# Side-chain substitutions in a minibinder against an anti-anti-sigma factor

The starting design is a helical minibinder of 70 residues with no well-defined position on its target, the anti-anti-sigma factor of *Thiothrix eikelboomii*. All structures and outcomes described here are computed predictions, untested by experiment.

Target sequence: MSITENSIRISRQADHTVITLQGVLDQELSSNLVPLVSKVAPPIIFDLRQVSYVTAAGSRVILGYYQSFGVKPILRYANQNIIELLDLTGTLNYVSLAEDEPITTAN

Starting design: SPVDLLSAKEARSIIRAAGKEPTFREAAAALDKGDAKGLRKVLKSVASLIRQVDRKRLLYYLLNPSELDQ

Co-folded model of the target and the binder:
């Protein structure tokens, strides 16, 4: 097993914010992520292209955003294992998947 | 109305009475590895118990296994 560095990158655009994550969205990355996103107004996009998996702690951060702001965070490029985990943990109902619902289109 | 949450002691008692302590340990391992297939297997094996005890109340401990030790 290799050691892979986790990272968080924030890109603030005129009308939304993209949070790009790398590595594993586990308890460690989640603890660093919470204070960062707590100050980020919707819309927010979590870019998961470089995330291999999400643990329960990561699922809670994503759900927690919705609970704090009342607006579904948008997930981009989540792999199937991540989507299934979010579904099984009940978090998927409180997110939007970017492939189906672009930011510029309100349903 | 207030959420009717189980205490850790109540949750442990329910899990033990149902004989599902090893199953909840499997859930913890699957969560630590992000193993959705493993978690799905566990959820199928406890589906009736979770439905019986209100999904949020017992499901909380399936998704937060360290809270069972409090």
């Amino acid at each position: 097993m290799s050691i892979t560095e986790n990272s968080i990158r924030i890109s603030r655009q005129a009308d939304h914010t993209v949070i790009t994550l790398q590595g594993v969205l586990d308890q460690e990355l989640s603890s660093n992520l919470v204070p960062l996103v707590s100050k980020v107004a919707p819309p927010i996009i979590f870019d998961l292209r470089q995330v291999s998996y999400v643990t329960a702690a990561g699922s809670r951060v994503i759900l927690g955003y919705y609970q704090s702001f009342g607006v579904k965070p948008i997930l981009r490029y989540a792999n199937q294992n991540i989507i299934e985990l979010l579904d099984l943990t009940g978090t998927l109902n409180y997110v939007s998947l970017a492939e189906d619902e672009p930011i510029t289109t309100a349903n | 109305s207030p959420v009717d949450l189980l205490s850790a002691k109540e949750a442990r008692s329910i899990i033990r009475a149902a004989g599902k302590e090893p199953t909840f340990r499997e859930a913890a391992a699957a969560l630590d590895k992000g193993d959705a297939k493993g978690l799905r297997k566990v959820l199928k094996s406890v589906a009736s118990l979770i439905r019986q005890v209100d999904r949020k109340r017992l499901l909380y401990y399936l998704l937060n296994p360290s809270e069972l030790d409090q």

Each round makes substitutions in the best binder so far, called the baseline, and compares the result with it. Residues belong to the binder unless assigned to the target.

## Round 1: Leu5 to Gly, Ala36 to Val

Leu5 lies in a loop and Ala36 in helix 3, neither with assignable contacts. When glycine and valine replace them, predicted binding weakens. The variant also lacks a settled position, so contacts cannot explain the loss.

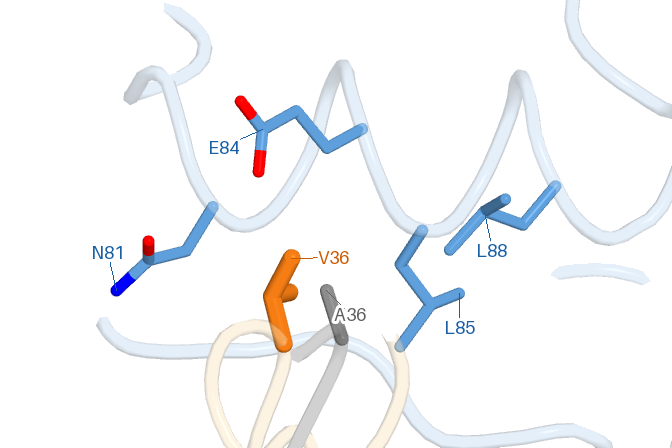
Ala36 to Val near target Asn81, Glu84, Leu85 and Leu88, with the old side chain gray, the new one orange and target residues blue. Dashes in these pictures mark polar contacts in a single prediction; the discussion ignores those that don't recur across predictions.

## Round 2: Lys33 to Trp, Arg40 to Lys, Leu63 to Gln

These residues occupy helices 2, 3 and 4, respectively, without known partners. Carrying the substitutions, the modelled complex appears less stable than the baseline. Its geometry remains uncertain, though losing a hydrophobic leucine could contribute.

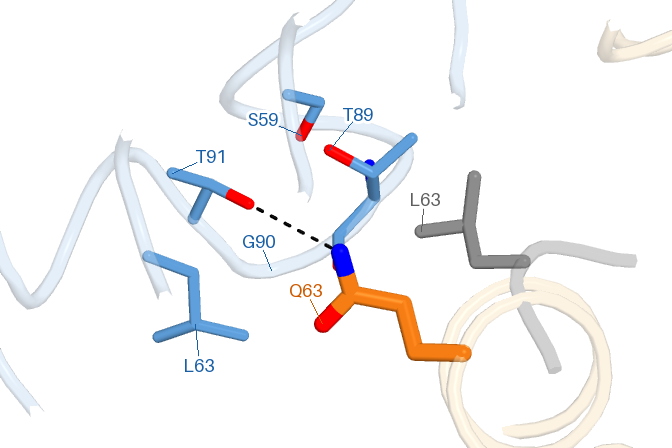
Leu63 to Gln near target Ser59, Leu63 and Thr89, with the old binder superimposed on the new pose.

## Round 3: Leu31 to His, Lys33 to Tyr, Asn64 to Glu

Leu31 and Lys33 belong to helix 2, and Asn64 to a loop. The prediction for this combination is weaker binding than the baseline. No reliable interface emerges to distinguish the effects of the new rings and the added acid.

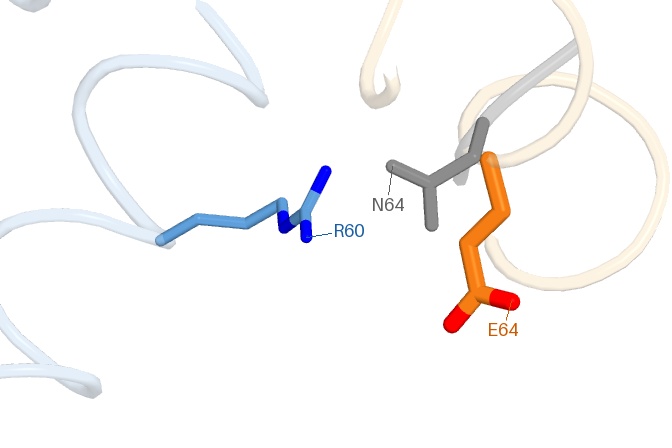
Asn64 to Glu beside target Arg60.

## Round 4: Leu31 to Ala, Ala36 to Glu

This pair shortens a side chain in helix 2 and adds a negative charge to helix 3. When it enters the baseline, binding is predicted to weaken. The binder stays unplaced, and reduced nonpolar surface is only a possible cause.

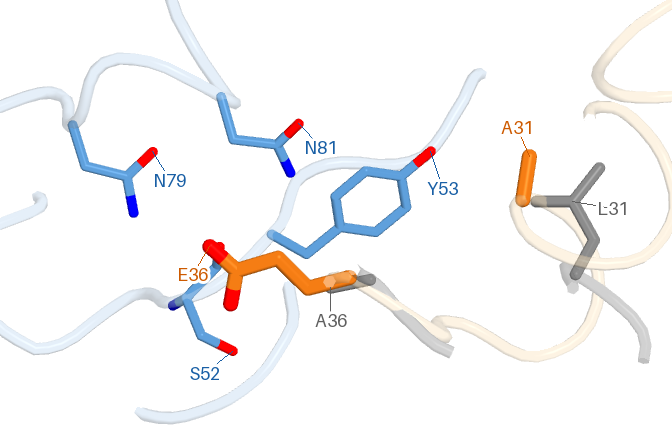
Leu31 to Ala and Ala36 to Glu near target Tyr53, Asn79 and Asn81, with the old binder overlaid on the new pose.

## Round 5: Leu31 to Asp, Leu43 to Ile

One leucine, in helix 2, becomes acidic, and another, in helix 3, becomes β-branched. With both changes, the computed complex appears less stable. No definite arrangement results, but both replacements generally favor helices less than leucine does.

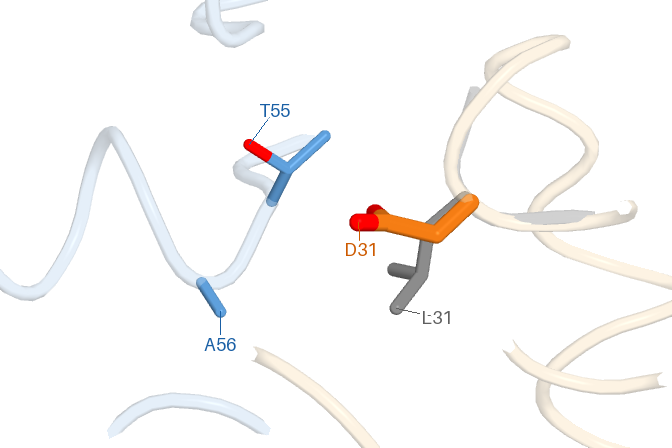
Leu31 to Asp near target Thr55 and Ala56, with the old binder superimposed on the new pose.

## Round 6: Arg40 to Lys, Leu63 to Phe

Helix 3 keeps its positive charge at position 40, while helix 4 gains an aromatic ring. Expected binding falls below the baseline. Neither design has dependable contacts that would explain why.

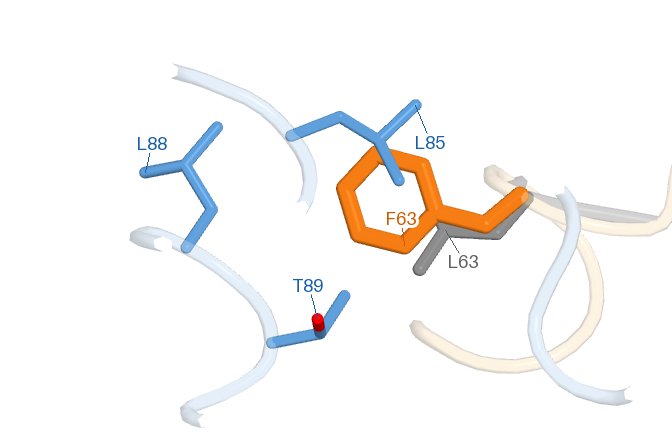
Leu63 to Phe near target Leu85, Leu88 and Thr89, with the old binder overlaid on the new pose.

## Round 7: Gly34 to Tyr, Leu39 to Ile, Leu63 to Phe

Gly34 lies between helices 2 and 3, and the leucines in helices 3 and 4. When all three are replaced, predicted binding weakens. Placement is still unresolved, although tyrosine may restrict a turn that glycine accommodates.

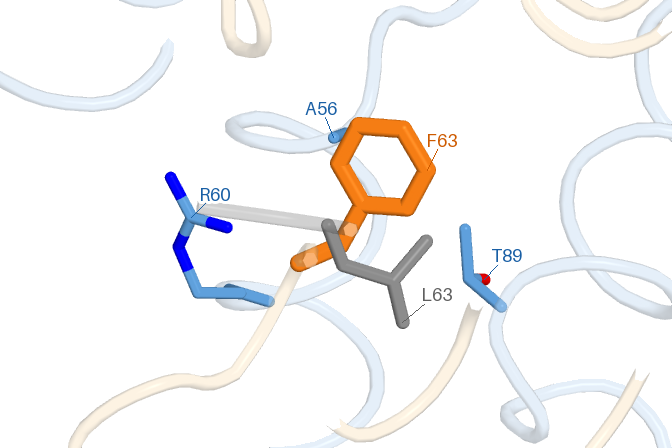
Leu63 to Phe with target Ala56, Arg60 and Thr89.

## Round 8: Leu39 to Phe, Arg40 to Glu, Leu43 to Val

These substitutions resize two hydrophobic residues and reverse a charge, all in helix 3. Carrying them, the modelled complex appears less stable than the baseline. Without a trustworthy pose, the cause remains open.

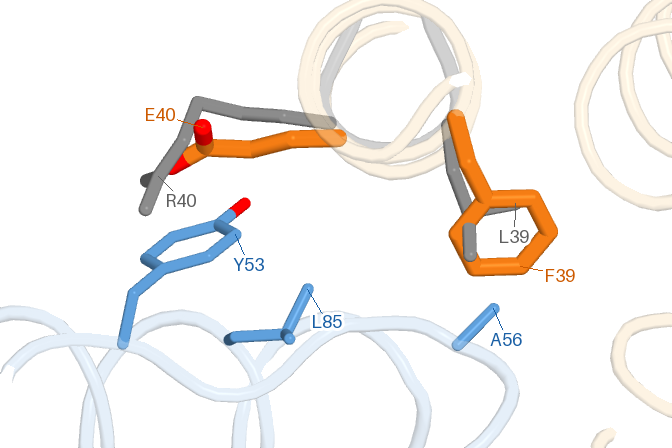
Arg40 to Glu and Leu39 to Phe near target Tyr53, Ala56 and Leu85, with the old binder superimposed on the new pose.

## Round 9: Glu26 to Lys, Arg55 to Lys

Glu26 in helix 2 and Arg55 in helix 4 have no established partners. The prediction with lysine at both is weaker binding. No clear interface accounts for this, and the starting design remains the baseline.

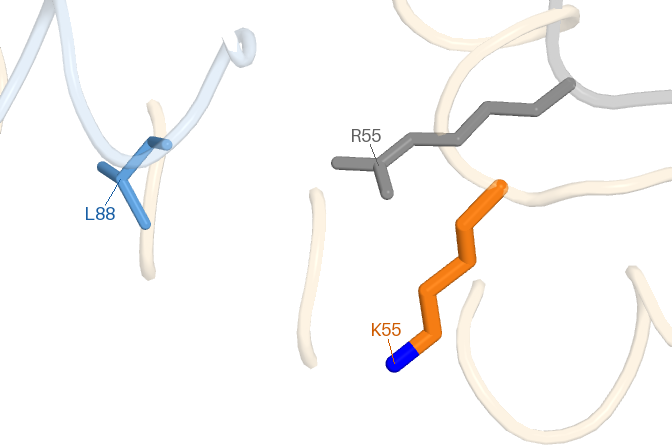
Arg55 to Lys beside target Leu88.

## Round 10: Thr23 to Val, Leu59 to Phe

Thr23 in helix 2 and Leu59 in helix 4 likewise lack defined contacts. When valine and phenylalanine are introduced, predicted binding improves, and both are carried forward.

The binder now adopts a definite pose. Phe59 rests against target Thr89 and Gly90, whereas Val23 makes no persistent target contact. The ring plausibly fits the surface left open by the target glycine, but valine could help indirectly, and their effects are not separated.

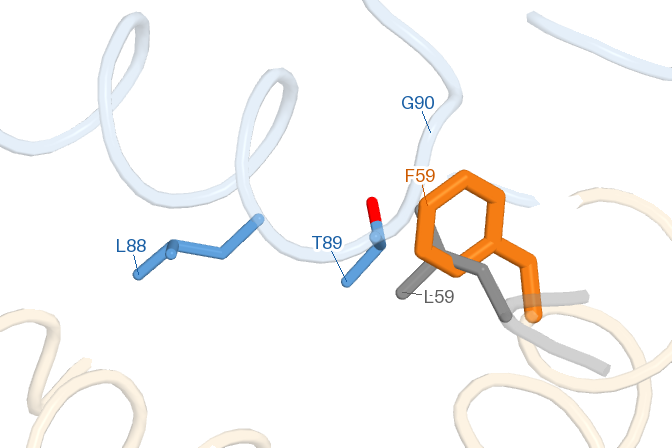
Leu59 to Phe near target Leu88, Thr89 and Gly90, with the old binder overlaid on the new pose.

## Round 11: Pro2 to Lys, Gly34 to Ser

Both are loop residues: Pro2 lies against target Tyr66, and the Gly34 backbone hydrogen-bonds to target Asn81. With lysine and serine, the computed complex appears far less stable and loses its defined pose. Proline and glycine have distinctive backbone preferences, so either replacement might reshape a contacting loop.

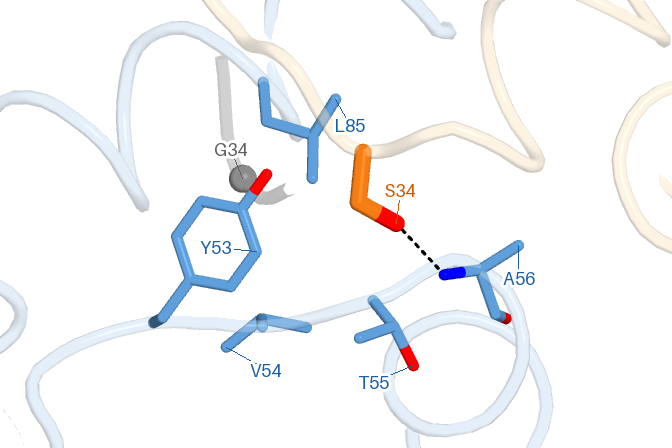
Gly34 to Ser with target Tyr53, Val54, Thr55, Ala56 and Leu85.

## Round 12: Leu62 to Phe, Asn64 to Gln

Leu62 in helix 4 only grazes target Ala56, Leu88 and Thr89, while the loop residue Asn64 brushes target Arg60. Expected binding improves with this pair, which joins the baseline.

The binder shifts, and Phe62 lies against target Arg60, which Gln64 touches only lightly. Phe59 leaves target Thr89, and binder Leu63 loses its packing and backbone hydrogen bond with target Arg60. An aromatic ring against arginine may outweigh those losses, although glutamine could also be responsible.

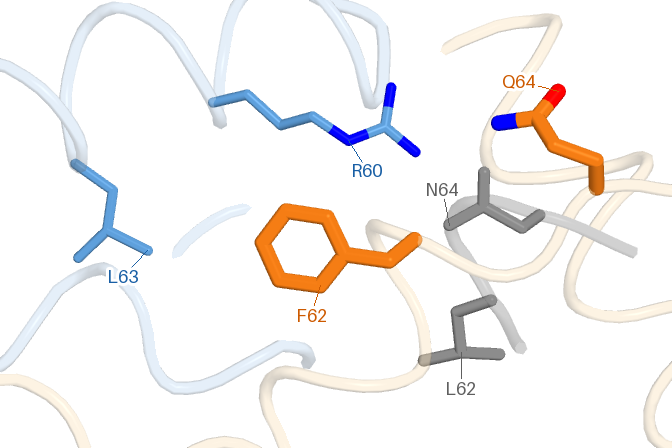
Leu62 to Phe and Asn64 to Gln near target Arg60 and Leu63, with the old binder superimposed on the new pose.

## Round 13: Ala36 to Val, Asp54 to Met

Ala36 contacts target Glu84 and Leu85, while Asp54 in helix 4 has no consistent target partner. When valine and methionine are introduced, predicted binding weakens greatly.

Val36 additionally reaches target Asn81, Met54 remains unengaged, and the binder moves. Leu31 gains target Leu85, Phe59 gains target Tyr94, and Arg55 hydrogen-bonds to the backbone of target Asp87. However, Val3 leaves target Tyr66 and Tyr94, and Gly34 loses its bond to target Asn81. The move apparently costs more than it returns.

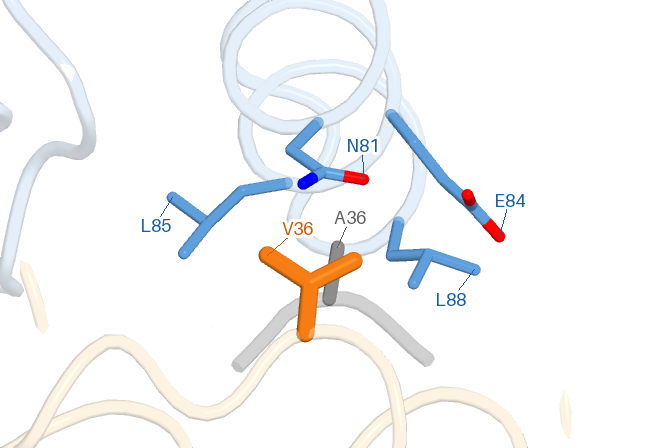
Ala36 to Val with target Asn81, Glu84, Leu85 and Leu88.

## Round 14: Glu26 to Lys, Ala36 to Val, Gln64 to Asn

Glu26 makes no lasting target contact, Ala36 meets target Glu84 and Leu85, and Gln64 skims target Arg60. Carrying the three substitutions, the modelled complex appears far less stable.

Lys26 stays unengaged, Val36 adds target Asn81, and Asn64 packs and hydrogen-bonds with target Arg60. In the shifted pose, Arg55 bonds to the backbone of target Asp87, and Phe59 meets target Thr89 and Gly90. Yet Val3 again leaves target Tyr66, and Gly34 releases target Asn81. These recurring losses suggest that the bulkier valine displaces this baseline unfavorably.

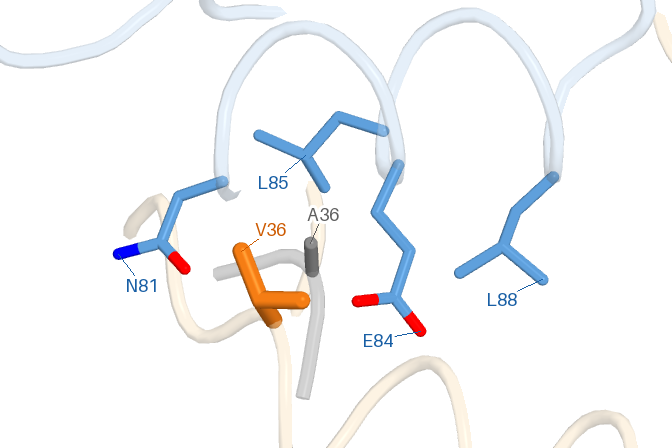
Ala36 to Val beside target Asn81, Glu84, Leu85 and Leu88.

## Round 15: Val3 to Met, Leu31 to Gly

Val3, in the N-terminal loop, contacts target Leu63, Tyr66, Gln67 and Tyr94, while Leu31 contacts target Ala56 and Thr89. The prediction for this pair is much weaker binding, with no settled pose. Glycine removes a packing side chain and may loosen helix 2, while methionine may fit poorly in valine's place.

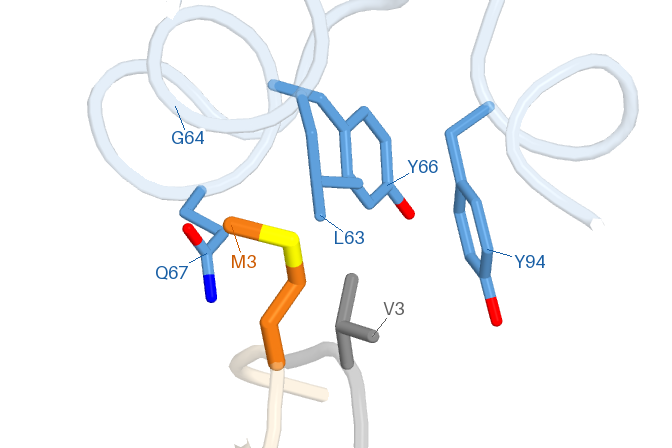
Val3 to Met near target Leu63, Tyr66, Gln67 and Tyr94, with the variant overlaid on the baseline pose.

## Round 16: Arg40 to Met, Leu58 to Gln

Arg40 lies against target Glu84 and Leu88, forming a salt bridge with the former, and Leu58 in helix 4 grazes target Leu63. When both are replaced, predicted binding weakens sharply and placement becomes uncertain. Methionine cannot preserve the charge pair, and glutamine may disturb hydrophobic packing around helix 4.

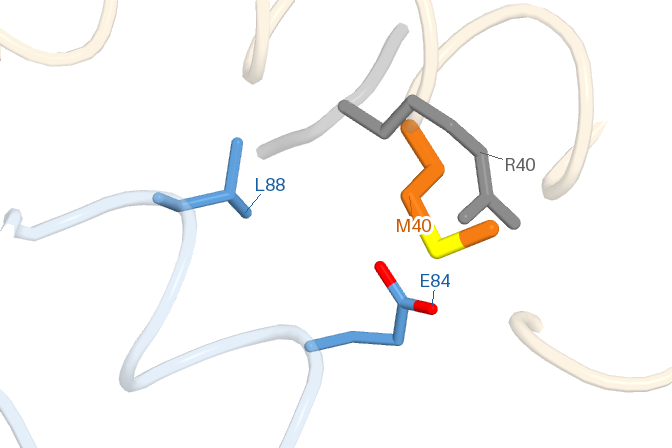
Arg40 to Met with target Glu84 and Leu88.

## Round 17: Ser1 to Gly, Leu39 to Gln

The backbone of the terminal Ser1 hydrogen-bonds to target Tyr66, and Leu39 rests on target Leu88. With glycine and glutamine, the computed complex appears far less stable and has no reliable geometry. Since glycine can still make backbone bonds, a polar amide facing the target leucine seems the likelier cause.

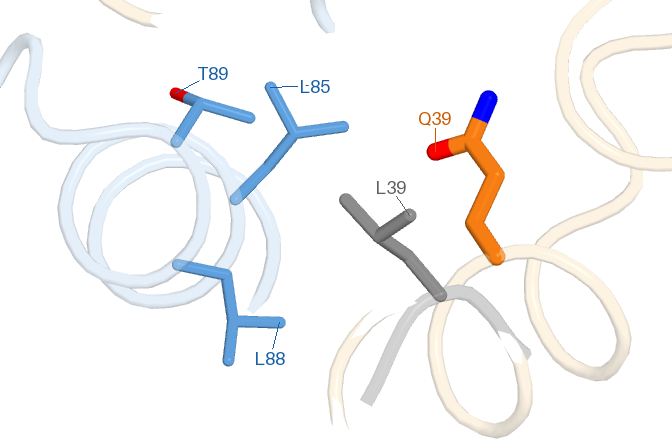
Leu39 to Gln near target Leu85, Leu88 and Thr89, with the variant superimposed on the baseline pose.

## Round 18: Ala36 to Val, Asp54 to Met, Phe62 to Leu

Ala36 touches target Glu84 and Leu85, Asp54 has no regular target partner, and Phe62 lies against target Arg60. Expected binding rises far above the baseline, and all three substitutions are retained.

The binder shifts, with Leu62 fitting against target Ala56, Ser59, Arg60 and Thr89 and making a backbone hydrogen bond to that arginine. Val36 adds target Asn81, Leu31 adds target Leu85, and Arg55 engages target Asp87 through a salt bridge and a hydrogen bond to its backbone. Met54 remains unengaged, and Val3 and Gly34 lose the same contacts as in round 13.

That variant differs from this one only at position 62, so leucine is strongly favored over phenylalanine when Val36 and Met54 are present. The smaller side chain probably lets helix 4 settle into the shifted pose. Phenylalanine was part of the gain in round 12, so this preference may depend on the surrounding sequence.

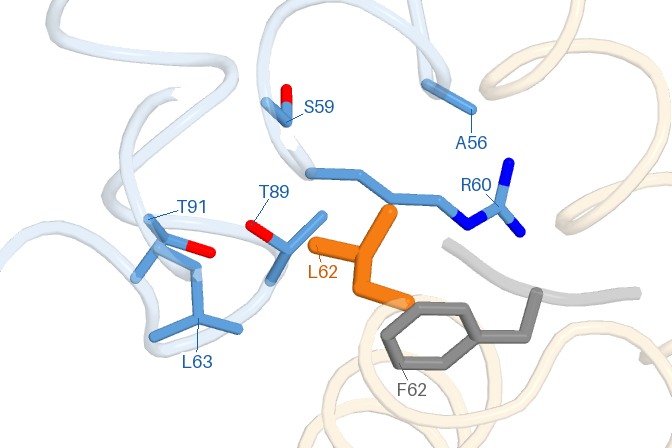
Phe62 to Leu among target Ala56, Ser59, Arg60, Leu63, Thr89 and Thr91.

## Round 19: Arg40 to Tyr, Leu58 to Glu

Arg40 forms a salt bridge with target Glu84, and Leu58 now rests on target Thr89. When tyrosine and glutamate are introduced, predicted binding weakens greatly and the pose becomes indeterminate. Losing the charge pair, placing an acid at a packed position, or both could explain the result.

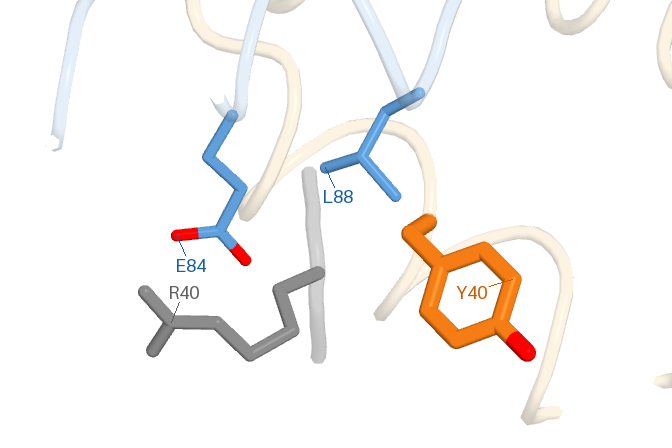
Arg40 to Tyr near target Glu84 and Leu88, with the variant overlaid on the baseline pose.

## The final design and what the target favors

The best design comes from round 18 and is predicted to bind far better than the start, through a well-defined interface. It carries Thr23 to Val, Ala36 to Val, Asp54 to Met, Leu59 to Phe and Asn64 to Gln.

Final design: SPVDLLSAKEARSIIRAAGKEPVFREAAAALDKGDVKGLRKVLKSVASLIRQVMRKRLFYYLLQPSELDQ

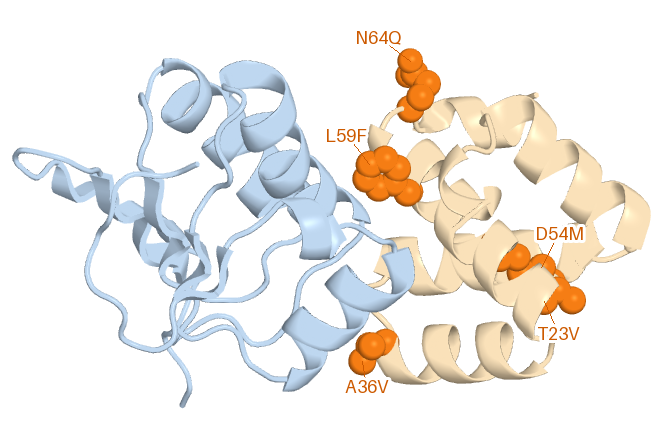
The final complex, with the target pale blue, the binder pale orange and side chains that differ from the start as orange spheres.

The predictions favor hydrophobic coverage of target Leu85, Leu88 and Thr89. Leu31 spans target Ala56, Leu85 and Thr89 and shares a backbone hydrogen bond with that alanine. Val36 meets target Asn81, Glu84 and Leu85, while Leu39 and Leu43 cover target Leu88, and Leu58 covers target Thr89. Alongside this patch, Arg40 and Arg55 pair with target Glu84 and Asp87, respectively.

Further along the binder, the predictions favor an aromatic Phe59 against target Leu63 and Tyr94, and leucine at position 62 between target Ala56, Ser59, Arg60 and Thr89. Binder Leu63 meets target Leu63 and Gln67. Target Arg60 is held by the backbones of Tyr61 and Leu62 and by packing from Pro65.

The predictions disfavor small or polar residues at position 31, polar residues at 39 and 58, and replacement of Arg40, even by lysine. Variants replacing Gly34, Leu43, Arg55 or binder Leu63 also fare worse. These trends come from combined substitutions, so individual contributions remain uncertain. The most direct comparison argues against phenylalanine at position 62 when Val36 and Met54 are present.